Client: How does a nanobody grip a mostly helical surface where leucines, methionines and phenylalanines lie among histidines and charged side chains? The target is an ArnR1-like winged helix-turn-helix domain-containing protein, possibly just one domain of it.

Target sequence: MLQLKEKLHLILKCISTDSMAKLKDMDRTLPLIEHLLFHGFIKELQDEYQEKKYEITDKGIKMLKNIEK

Starting nanobody: QVQLVESGGGSVQAGGSLRLSCAASGNISSLFAMGWFRQGPGKEREGVASILPGAGITYYTDSVKGRFTISQDNAKNTIYLQMNSLKPEDTAMYFCAGTEDFALDILNPNNFAYWGRGTQVTVSS

Predicted starting complex, target first:
């Protein structure tokens, strides 16, 4: 169970600070990112190069704060 | 808003197997997590296995790892618990549960809002 909290914290923190390069093992990480997208904790942005970018939502920020308390 | 109905419980000899089903009604796609919980005689309800629906990411309490498998069929709005190598210690009322809210510990029953009525599993030595 600590593994879920730690993974969620890392993903949300990396998205909120635009430091996605720190996310390793993307094959195991992508399903959780998709889950966060579906439930509105993050949203997908597209830039002019069609690269996937993410932005943390207000819902995601609230949850990140709960994790870090 | 979501109704959960368990089935598949029963009596089995130690070493046997059972498969539990939890059919959901309503808007299962709004659930952040679903799980199986159990309460044995004279014990508090405890988490057994949980899943993040759609993503298929699963979590297990240590005492069932390698023996139990949680899975989902999103087309049927159903989760399952395949229980193998059953032990008398697994005897309990098994409950299906779900939550719409983000939960850091999805094996903690206090983080779940929707509950089924339970299905009894009895394992004889």
């Amino acid at each position: 169970m600590l593994q879920l909290k730690e993974k969620l914290h890392l993903i949300l923190k990396c998205i909120s600070t635009d430091s996605m390069a720190k996310l390793k093992d993307m094959d195991r990480t992508l399903p959780l990112i998709e889950h966060l997208l579906f439930h509105g904790f993050i949203k997908e942005l597209q830039d002019e190069y069609q690269e996937k970018k993410y932005e943390i939502t207000d819902k995601g920020i609230k949850m990140l704060k709960n994790i870090e308390k | 808003q979501v109704q959960l109905v368990e089935s598949g419980g029963g009596s089995v000899q130690a070493g046997g197997s059972l498969r539990l089903s939890c059919a959901a009604s309503g808007n299962i796609s709004s659930l952040f997590a679903m799980g199986w919980f159990r309460q044995g005689p004279g014990k508090e309800r405890e988490g057994v296995a949980s899943i993040l629906p759609g993503a298929g990411i699963t979590y297990y309490t240590d005492s069932v790892k390698g023996r139990f498998t949680i899975s989902q069929d999103n087309a049927k709005n159903t989760i399952y618990l395949q229980m193998n190598s059953l032990k008398p210690e697994d005897t309990a009322m098994y409950f299906c549960a779900g939550t719409e809210d983000f939960a850091l510990d999805i094996l903690n029953p206090n983080n779940f809002a929707y509950w089924g009525r339970g299905t009894q599993v009895t394992v004889s030595s």

Consultant: It has to cover greasy surface without burying polar groups that lack a partner. Every structure and outcome here comes from computed models of the two proteins, not from measurement. The starting nanobody has no reliable pose on the target. Each round alters the incumbent, the best design so far. Numbering runs sequentially along each chain, without an antibody scheme.

Client: Should I expect Ala103 to Ser, in the CDR3 loop, to leave binding intact or change it?

Consultant: Expect a change for the worse. Serine adds a hydroxyl to a small nonpolar side chain, but neither version has a dependable pose, so no contact explains the loss.

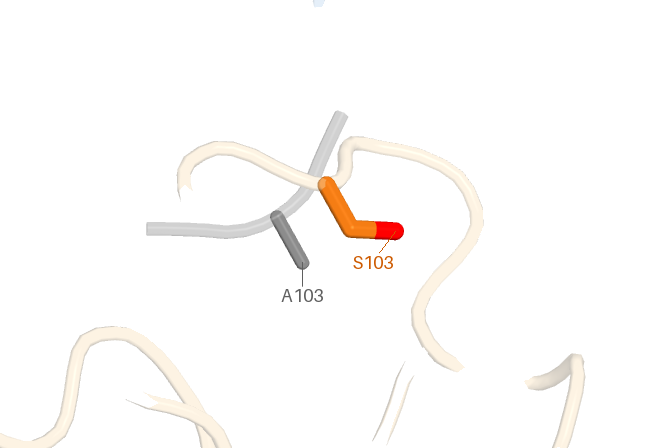
Ala103 to Ser, with the old side chain gray and the new one orange; target residues, blue in close-ups, are too distant to appear here. Each close-up shows one of several predicted models, with close polar atoms joined by dashes; a bond that most other predictions lack is treated as absent in the text.

Client: Does the Phe32 to Met variant, altered in CDR1, still hold onto the target as well?

Consultant: No, it is predicted to hold on less well. A flat aromatic ring becomes a flexible chain, and the binder's placement stays too uncertain to say why that hurts.

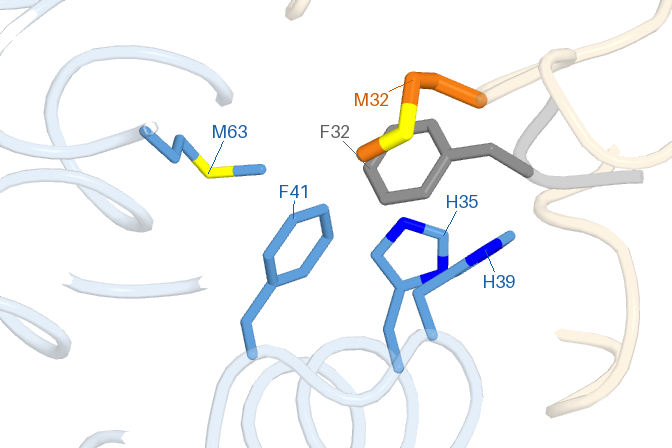
Phe32 to Met, with target His35, His39, Phe41 and Met63.

Client: Does Asp105 to Tyr, in CDR3, favour or disfavour binding?

Consultant: It disfavours binding in the models. Trading a negative charge for an aromatic ring yields no settled pose, so the cause is unclear.

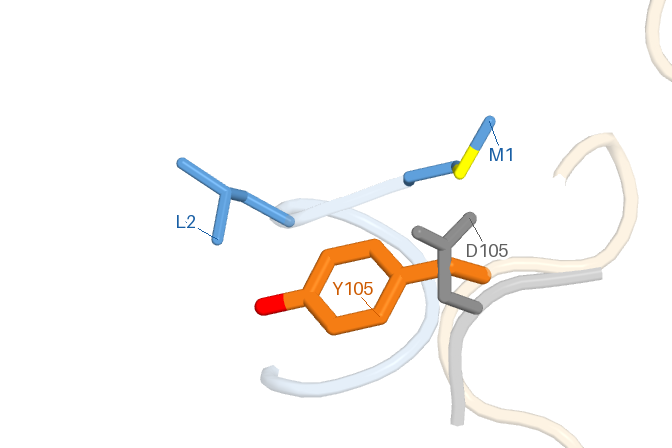
Asp105 to Tyr, with target Met1 and Leu2.

Client: Would Ser30 to His in CDR1, together with Asp105 to Trp, leave it binding any differently from the incumbent?

Consultant: Yes, more weakly, by prediction. Both side chains grow, and the complex remains poorly defined. Since they change together, I cannot blame either alone.

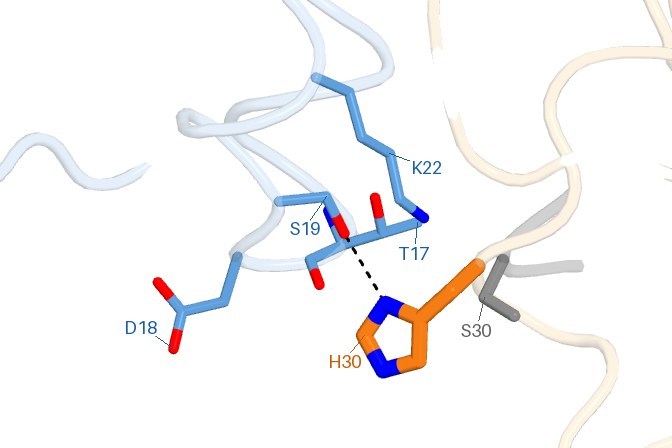
Ser30 to His, with the old binder laid onto the new pose, and target Thr17, Asp18, Ser19 and Lys22.

Client: Does Leu31 to Tyr, in CDR1, compromise recognition of the target?

Consultant: No, predicted recognition is essentially unaffected. The larger, partly polar side chain seems tolerated, but brings no trustworthy pose. The starting design remains the incumbent.

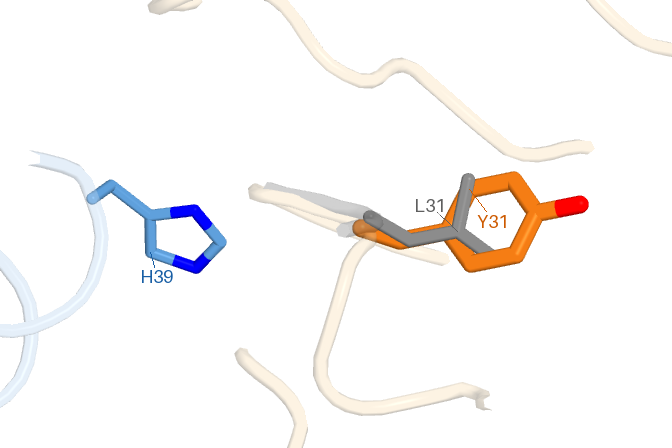
Leu31 to Tyr, with target His39.

Client: Gain, loss or no change from Leu31 to Val?

Consultant: A predicted loss. Valine is shorter than leucine or tyrosine and branches next to the backbone, so this position may prefer more reach or less crowding there. There are no reliable contacts to check that against.

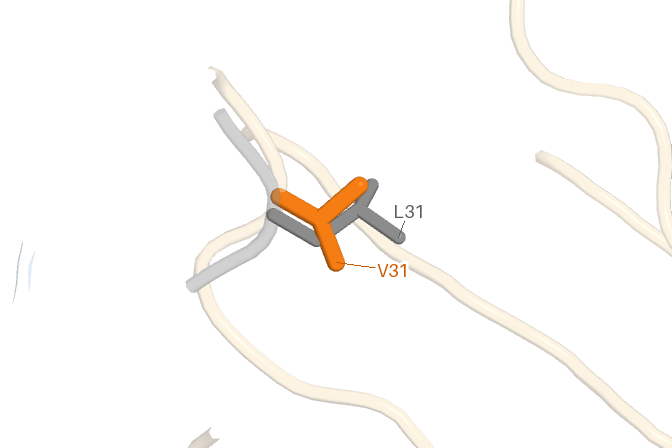
Leu31 to Val, with the old binder laid onto the new pose and no target residue near enough to draw.

Client: Should I expect Phe32 to Trp to preserve binding or change it?

Consultant: Expect a change for the better, making this the new incumbent. The nanobody now takes a well-defined pose, with Trp32 against target Leu8, His35, His39, Phe41 and Met63, and a backbone hydrogen bond linking it to that same His35. The indole is broader than a phenyl ring, and plausibly spans this mix of aliphatic and aromatic side chains well enough to anchor the binder.

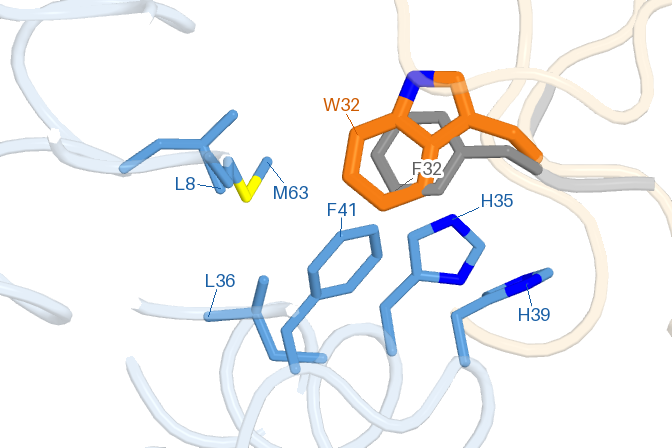
Phe32 to Trp, with target Leu8, His35, Leu36, His39, Phe41 and Met63.

Client: With Ile106 to Tyr, in CDR3, does the nanobody hold on as well as before?

Consultant: No, its modelled hold is far weaker. Ile106 rests against target Met1, whereas the tyrosine variant loses its defined pose altogether. A long, hydroxyl-tipped ring may fit badly where a branched hydrocarbon meets methionine.

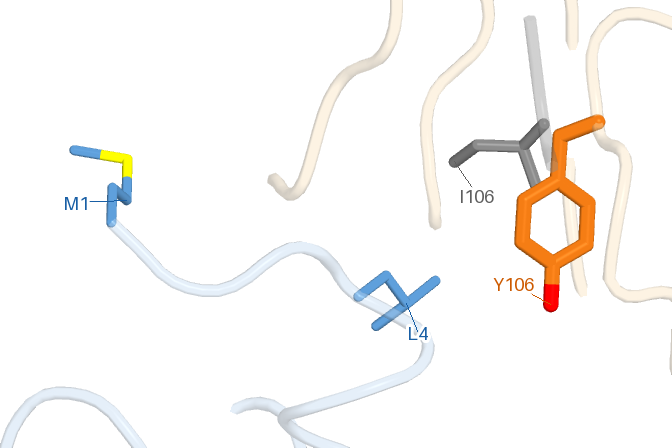
Ile106 to Tyr, with target Met1 and Leu4.

Client: Tell me whether Ala103 to Met favours or disfavours binding.

Consultant: It disfavours predicted binding. Alanine only grazes target Leu4, and methionine does no more despite its length. The extra hydrophobic surface buys no packing, though the contacts do not explain the decline.

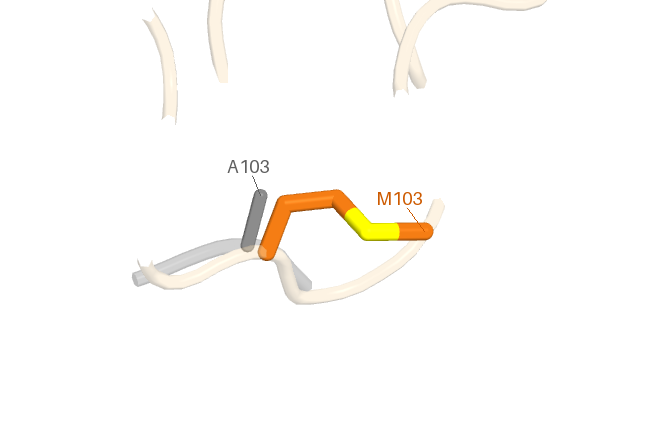
Ala103 to Met, with no target residue close enough to show.

Client: Would Tyr59 to Val, in CDR2, make it bind any differently?

Consultant: Yes, it is expected to bind more weakly. Tyr59 lies against target Met1 and Leu4, while valine keeps no stable contact, probably for lack of reach. Elsewhere, binder Trp32 picks up target Leu36 and binder Phe102 picks up target Ile67, but these apparently do not compensate.

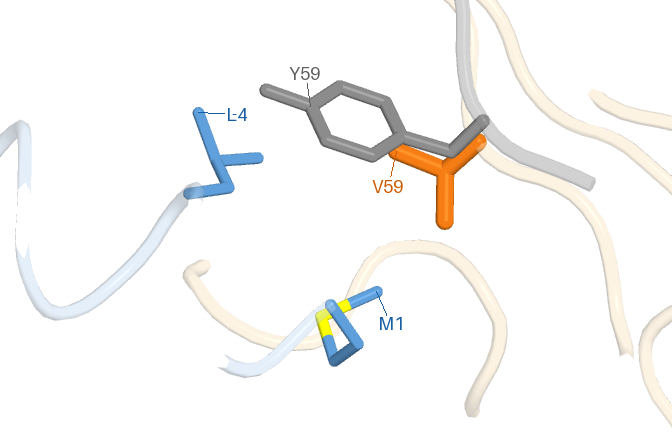
Tyr59 to Val, with target Met1 and Leu4.

Client: Does Thr58 to Ala, also in CDR2, compromise recognition?

Consultant: No, predicted recognition improves, and Ala58 joins Trp32 in the incumbent. Neither threonine nor alanine touches the target consistently, so contacts offer no explanation. An indirect effect on the binder's neighbouring Ile57 and Tyr59 is possible, but that is conjecture.

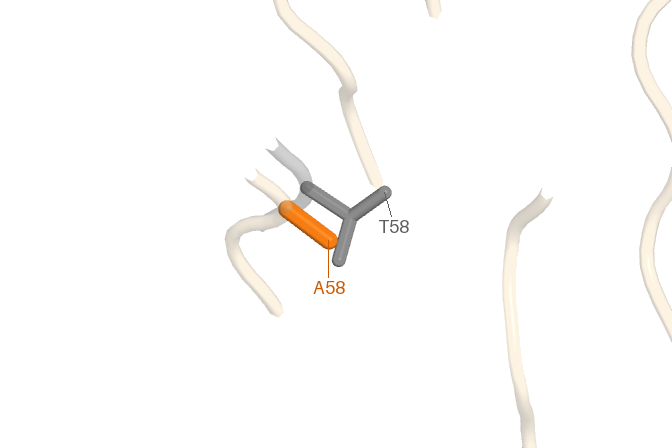
Thr58 to Ala, with no target residue within drawing distance.

Client: Is Tyr59 to Arg a gain, a loss or neither?

Consultant: A large predicted loss. In this incumbent Tyr59 leans on target Leu4, and with arginine the binder can no longer be placed reliably. Arginine has length but carries a charge, while valine is nonpolar but short. Together they suggest a need for both reach and an uncharged packing surface.

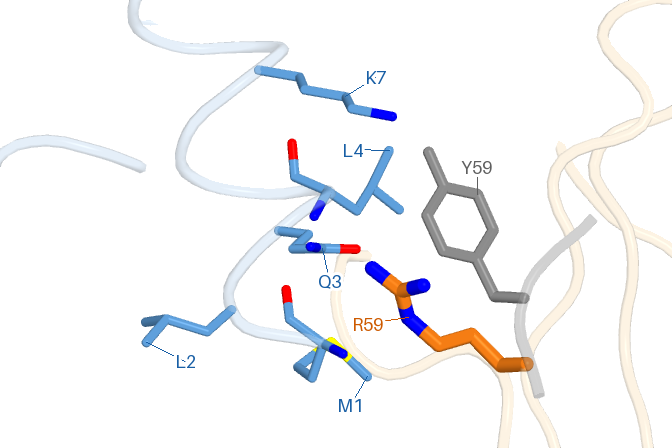
Tyr59 to Arg, with target Met1, Leu2, Gln3, Leu4 and Lys7.

Client: Should Trp32 to Phe leave binding intact, or change it?

Consultant: It changes predicted binding greatly, for the worse. Tryptophan's packing with target Leu8, His35, His39, Phe41 and Met63, along with the backbone hydrogen bond, gives way to an uncertain pose. Even with Ala58 present, the smaller ring seems insufficient.

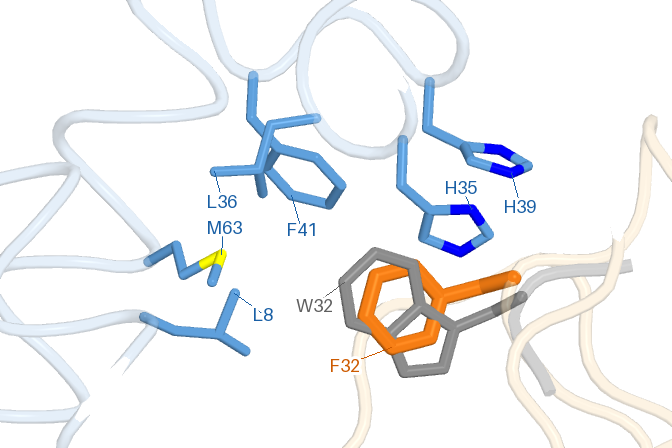
Trp32 to Phe, with target Leu8, His35, Leu36, His39, Phe41 and Met63.

Client: Does a variant with both Ile57 to Leu, in CDR2, and Ala103 to Pro still hold on as well?

Consultant: Yes, and even better in the models, so both substitutions are carried forward. Leu57 meets target Pro31 and Leu32 just as isoleucine does, and Pro103, like alanine, only brushes target Leu4. Leucine might fit more snugly, or proline might stiffen CDR3, but the unchanged contacts do not explain the gain, and neither substitution is tested alone.

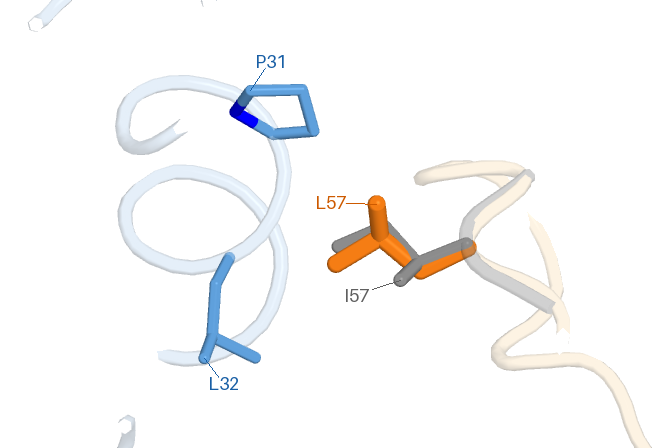
Ile57 to Leu, with target Pro31 and Leu32.

Client: Is binding favoured or disfavoured by Leu52 to Thr, in CDR2?

Consultant: Strongly disfavoured, according to the prediction. Leu52 bridges target Leu4 and His35, while the threonine variant has no convincing pose. A shorter, more polar side chain probably cannot fill the space between them.

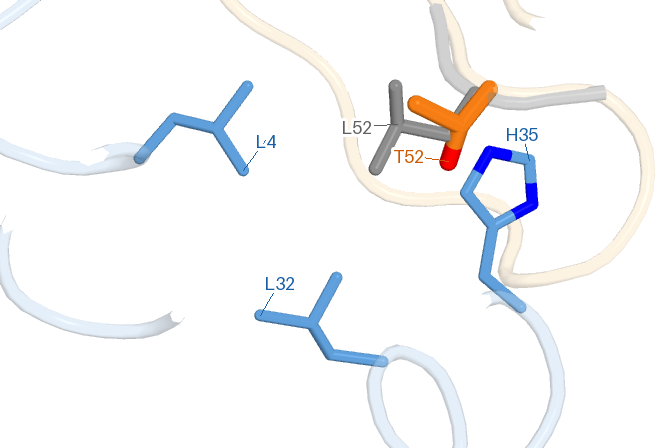
Leu52 to Thr, with the variant laid onto the earlier design's pose, and target Leu4, Leu32 and His35.

Client: Would Trp32 to Met bind any differently from the incumbent?

Consultant: Yes, far more weakly, as modelled. Methionine keeps the backbone hydrogen bond to target His35 and still meets target His39 and Phe41, but loses the packing against target Leu8, His35 and Met63. Binder Phe102 takes up those partners, at the cost of its own contacts with target His39 and Lys59. I infer that tryptophan covers this patch by itself, leaving Phe102 free to work beside it.

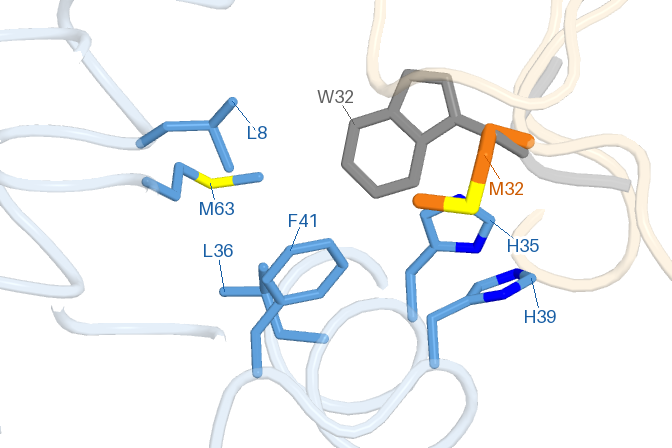
Trp32 to Met, with target Leu8, His35, Leu36, His39, Phe41 and Met63.

Client: Does Ile106 to Ser compromise recognition?

Consultant: Yes, predicted recognition suffers badly. Ile106 sits against target Leu4 in the incumbent, and serine leaves the binder without a clear placement. Since small serine and large tyrosine both fare poorly, the position appears to want a medium-sized hydrophobic side chain.

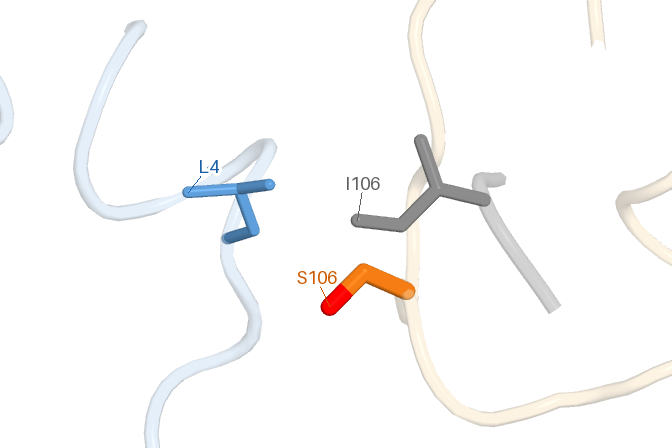
Ile106 to Ser, with target Leu4.

Client: Gain, loss or no change from Gly54 to Val, in CDR2?

Consultant: A predicted gain, and Val54 enters the incumbent. Glycine makes no lasting contact, whereas valine nestles against target His35 and Phe38. Binder Ala55 also gains a backbone hydrogen bond to target His35, while binder Leu31 loses one to target His39. With one bond traded for another, the benefit plausibly comes from laying hydrocarbon against the His35 and Phe38 rings.

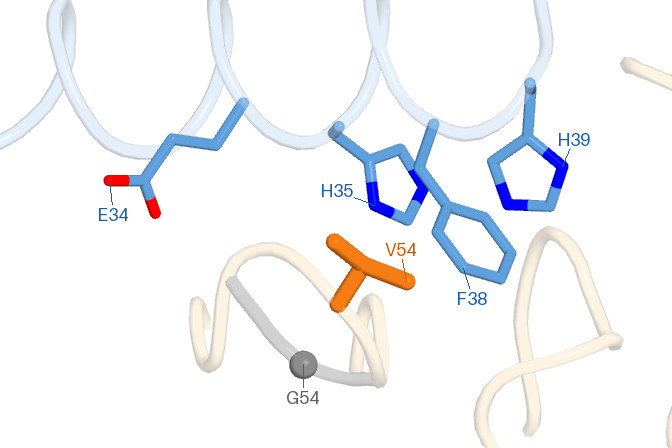
Gly54 to Val, with target Glu34, His35, Phe38 and His39.

Client: Which design comes out best overall?

Consultant: The one carrying Phe32 to Trp, Gly54 to Val, Ile57 to Leu, Thr58 to Ala and Ala103 to Pro. It is predicted to bind far better than the start, and its interface is modelled with confidence.

Final nanobody: QVQLVESGGGSVQAGGSLRLSCAASGNISSLWAMGWFRQGPGKEREGVASILPVAGLAYYTDSVKGRFTISQDNAKNTIYLQMNSLKPEDTAMYFCAGTEDFPLDILNPNNFAYWGRGTQVTVSS

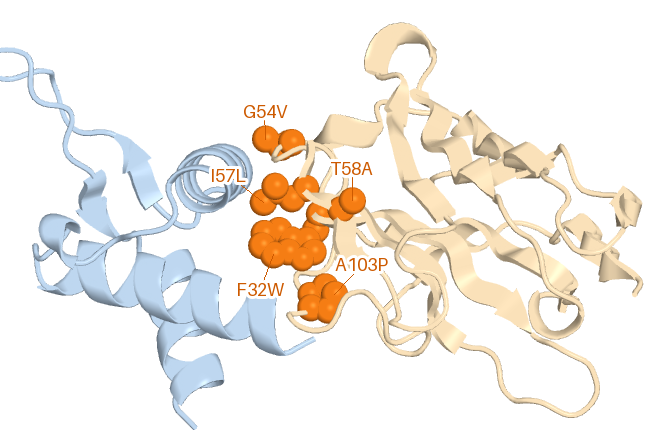
The whole final complex, with the target pale blue, the binder pale orange and the side chains that differ from the start as orange spheres.

Client: So what does this target want from a binder?

Consultant: The predictions favour, above all, a broad aromatic side chain at binder position 32. Tryptophan there covers target Leu8, His35, His39, Phe41 and Met63, and neither phenylalanine nor methionine comes close to replacing it.

In CDR2 they favour nonpolar side chains around target His35: a leucine at 52 that also reaches target Leu4, and a valine at 54 that reaches target Phe38. Binder Ala55 adds a backbone hydrogen bond, and Leu57 extends the cover to target Arg28, Pro31 and Leu32.

Over target Met1 and Leu4, they favour an uncharged ring at binder position 59 and a medium-sized hydrocarbon at 106. CDR3 also places Phe102 against target His39, Phe41 and Lys59, Leu104 against target Lys5, Met63 and Ile67, and Asp105 and Leu107 against target Met1. No round tests binder positions 102, 104 or 107, so their preferences remain open.

Ala58 and Pro103 are worth keeping in the binder, although the first has no contact to explain it and the second arrives only together with Leu57. The models argue against serine or methionine at 103, shortening or charging Tyr59, and putting small polar residues at 52 or 106. Bulk alone is no recipe, as tyrosine at 106 shows. They favour added nonpolar surface where its shape matches the target beside it.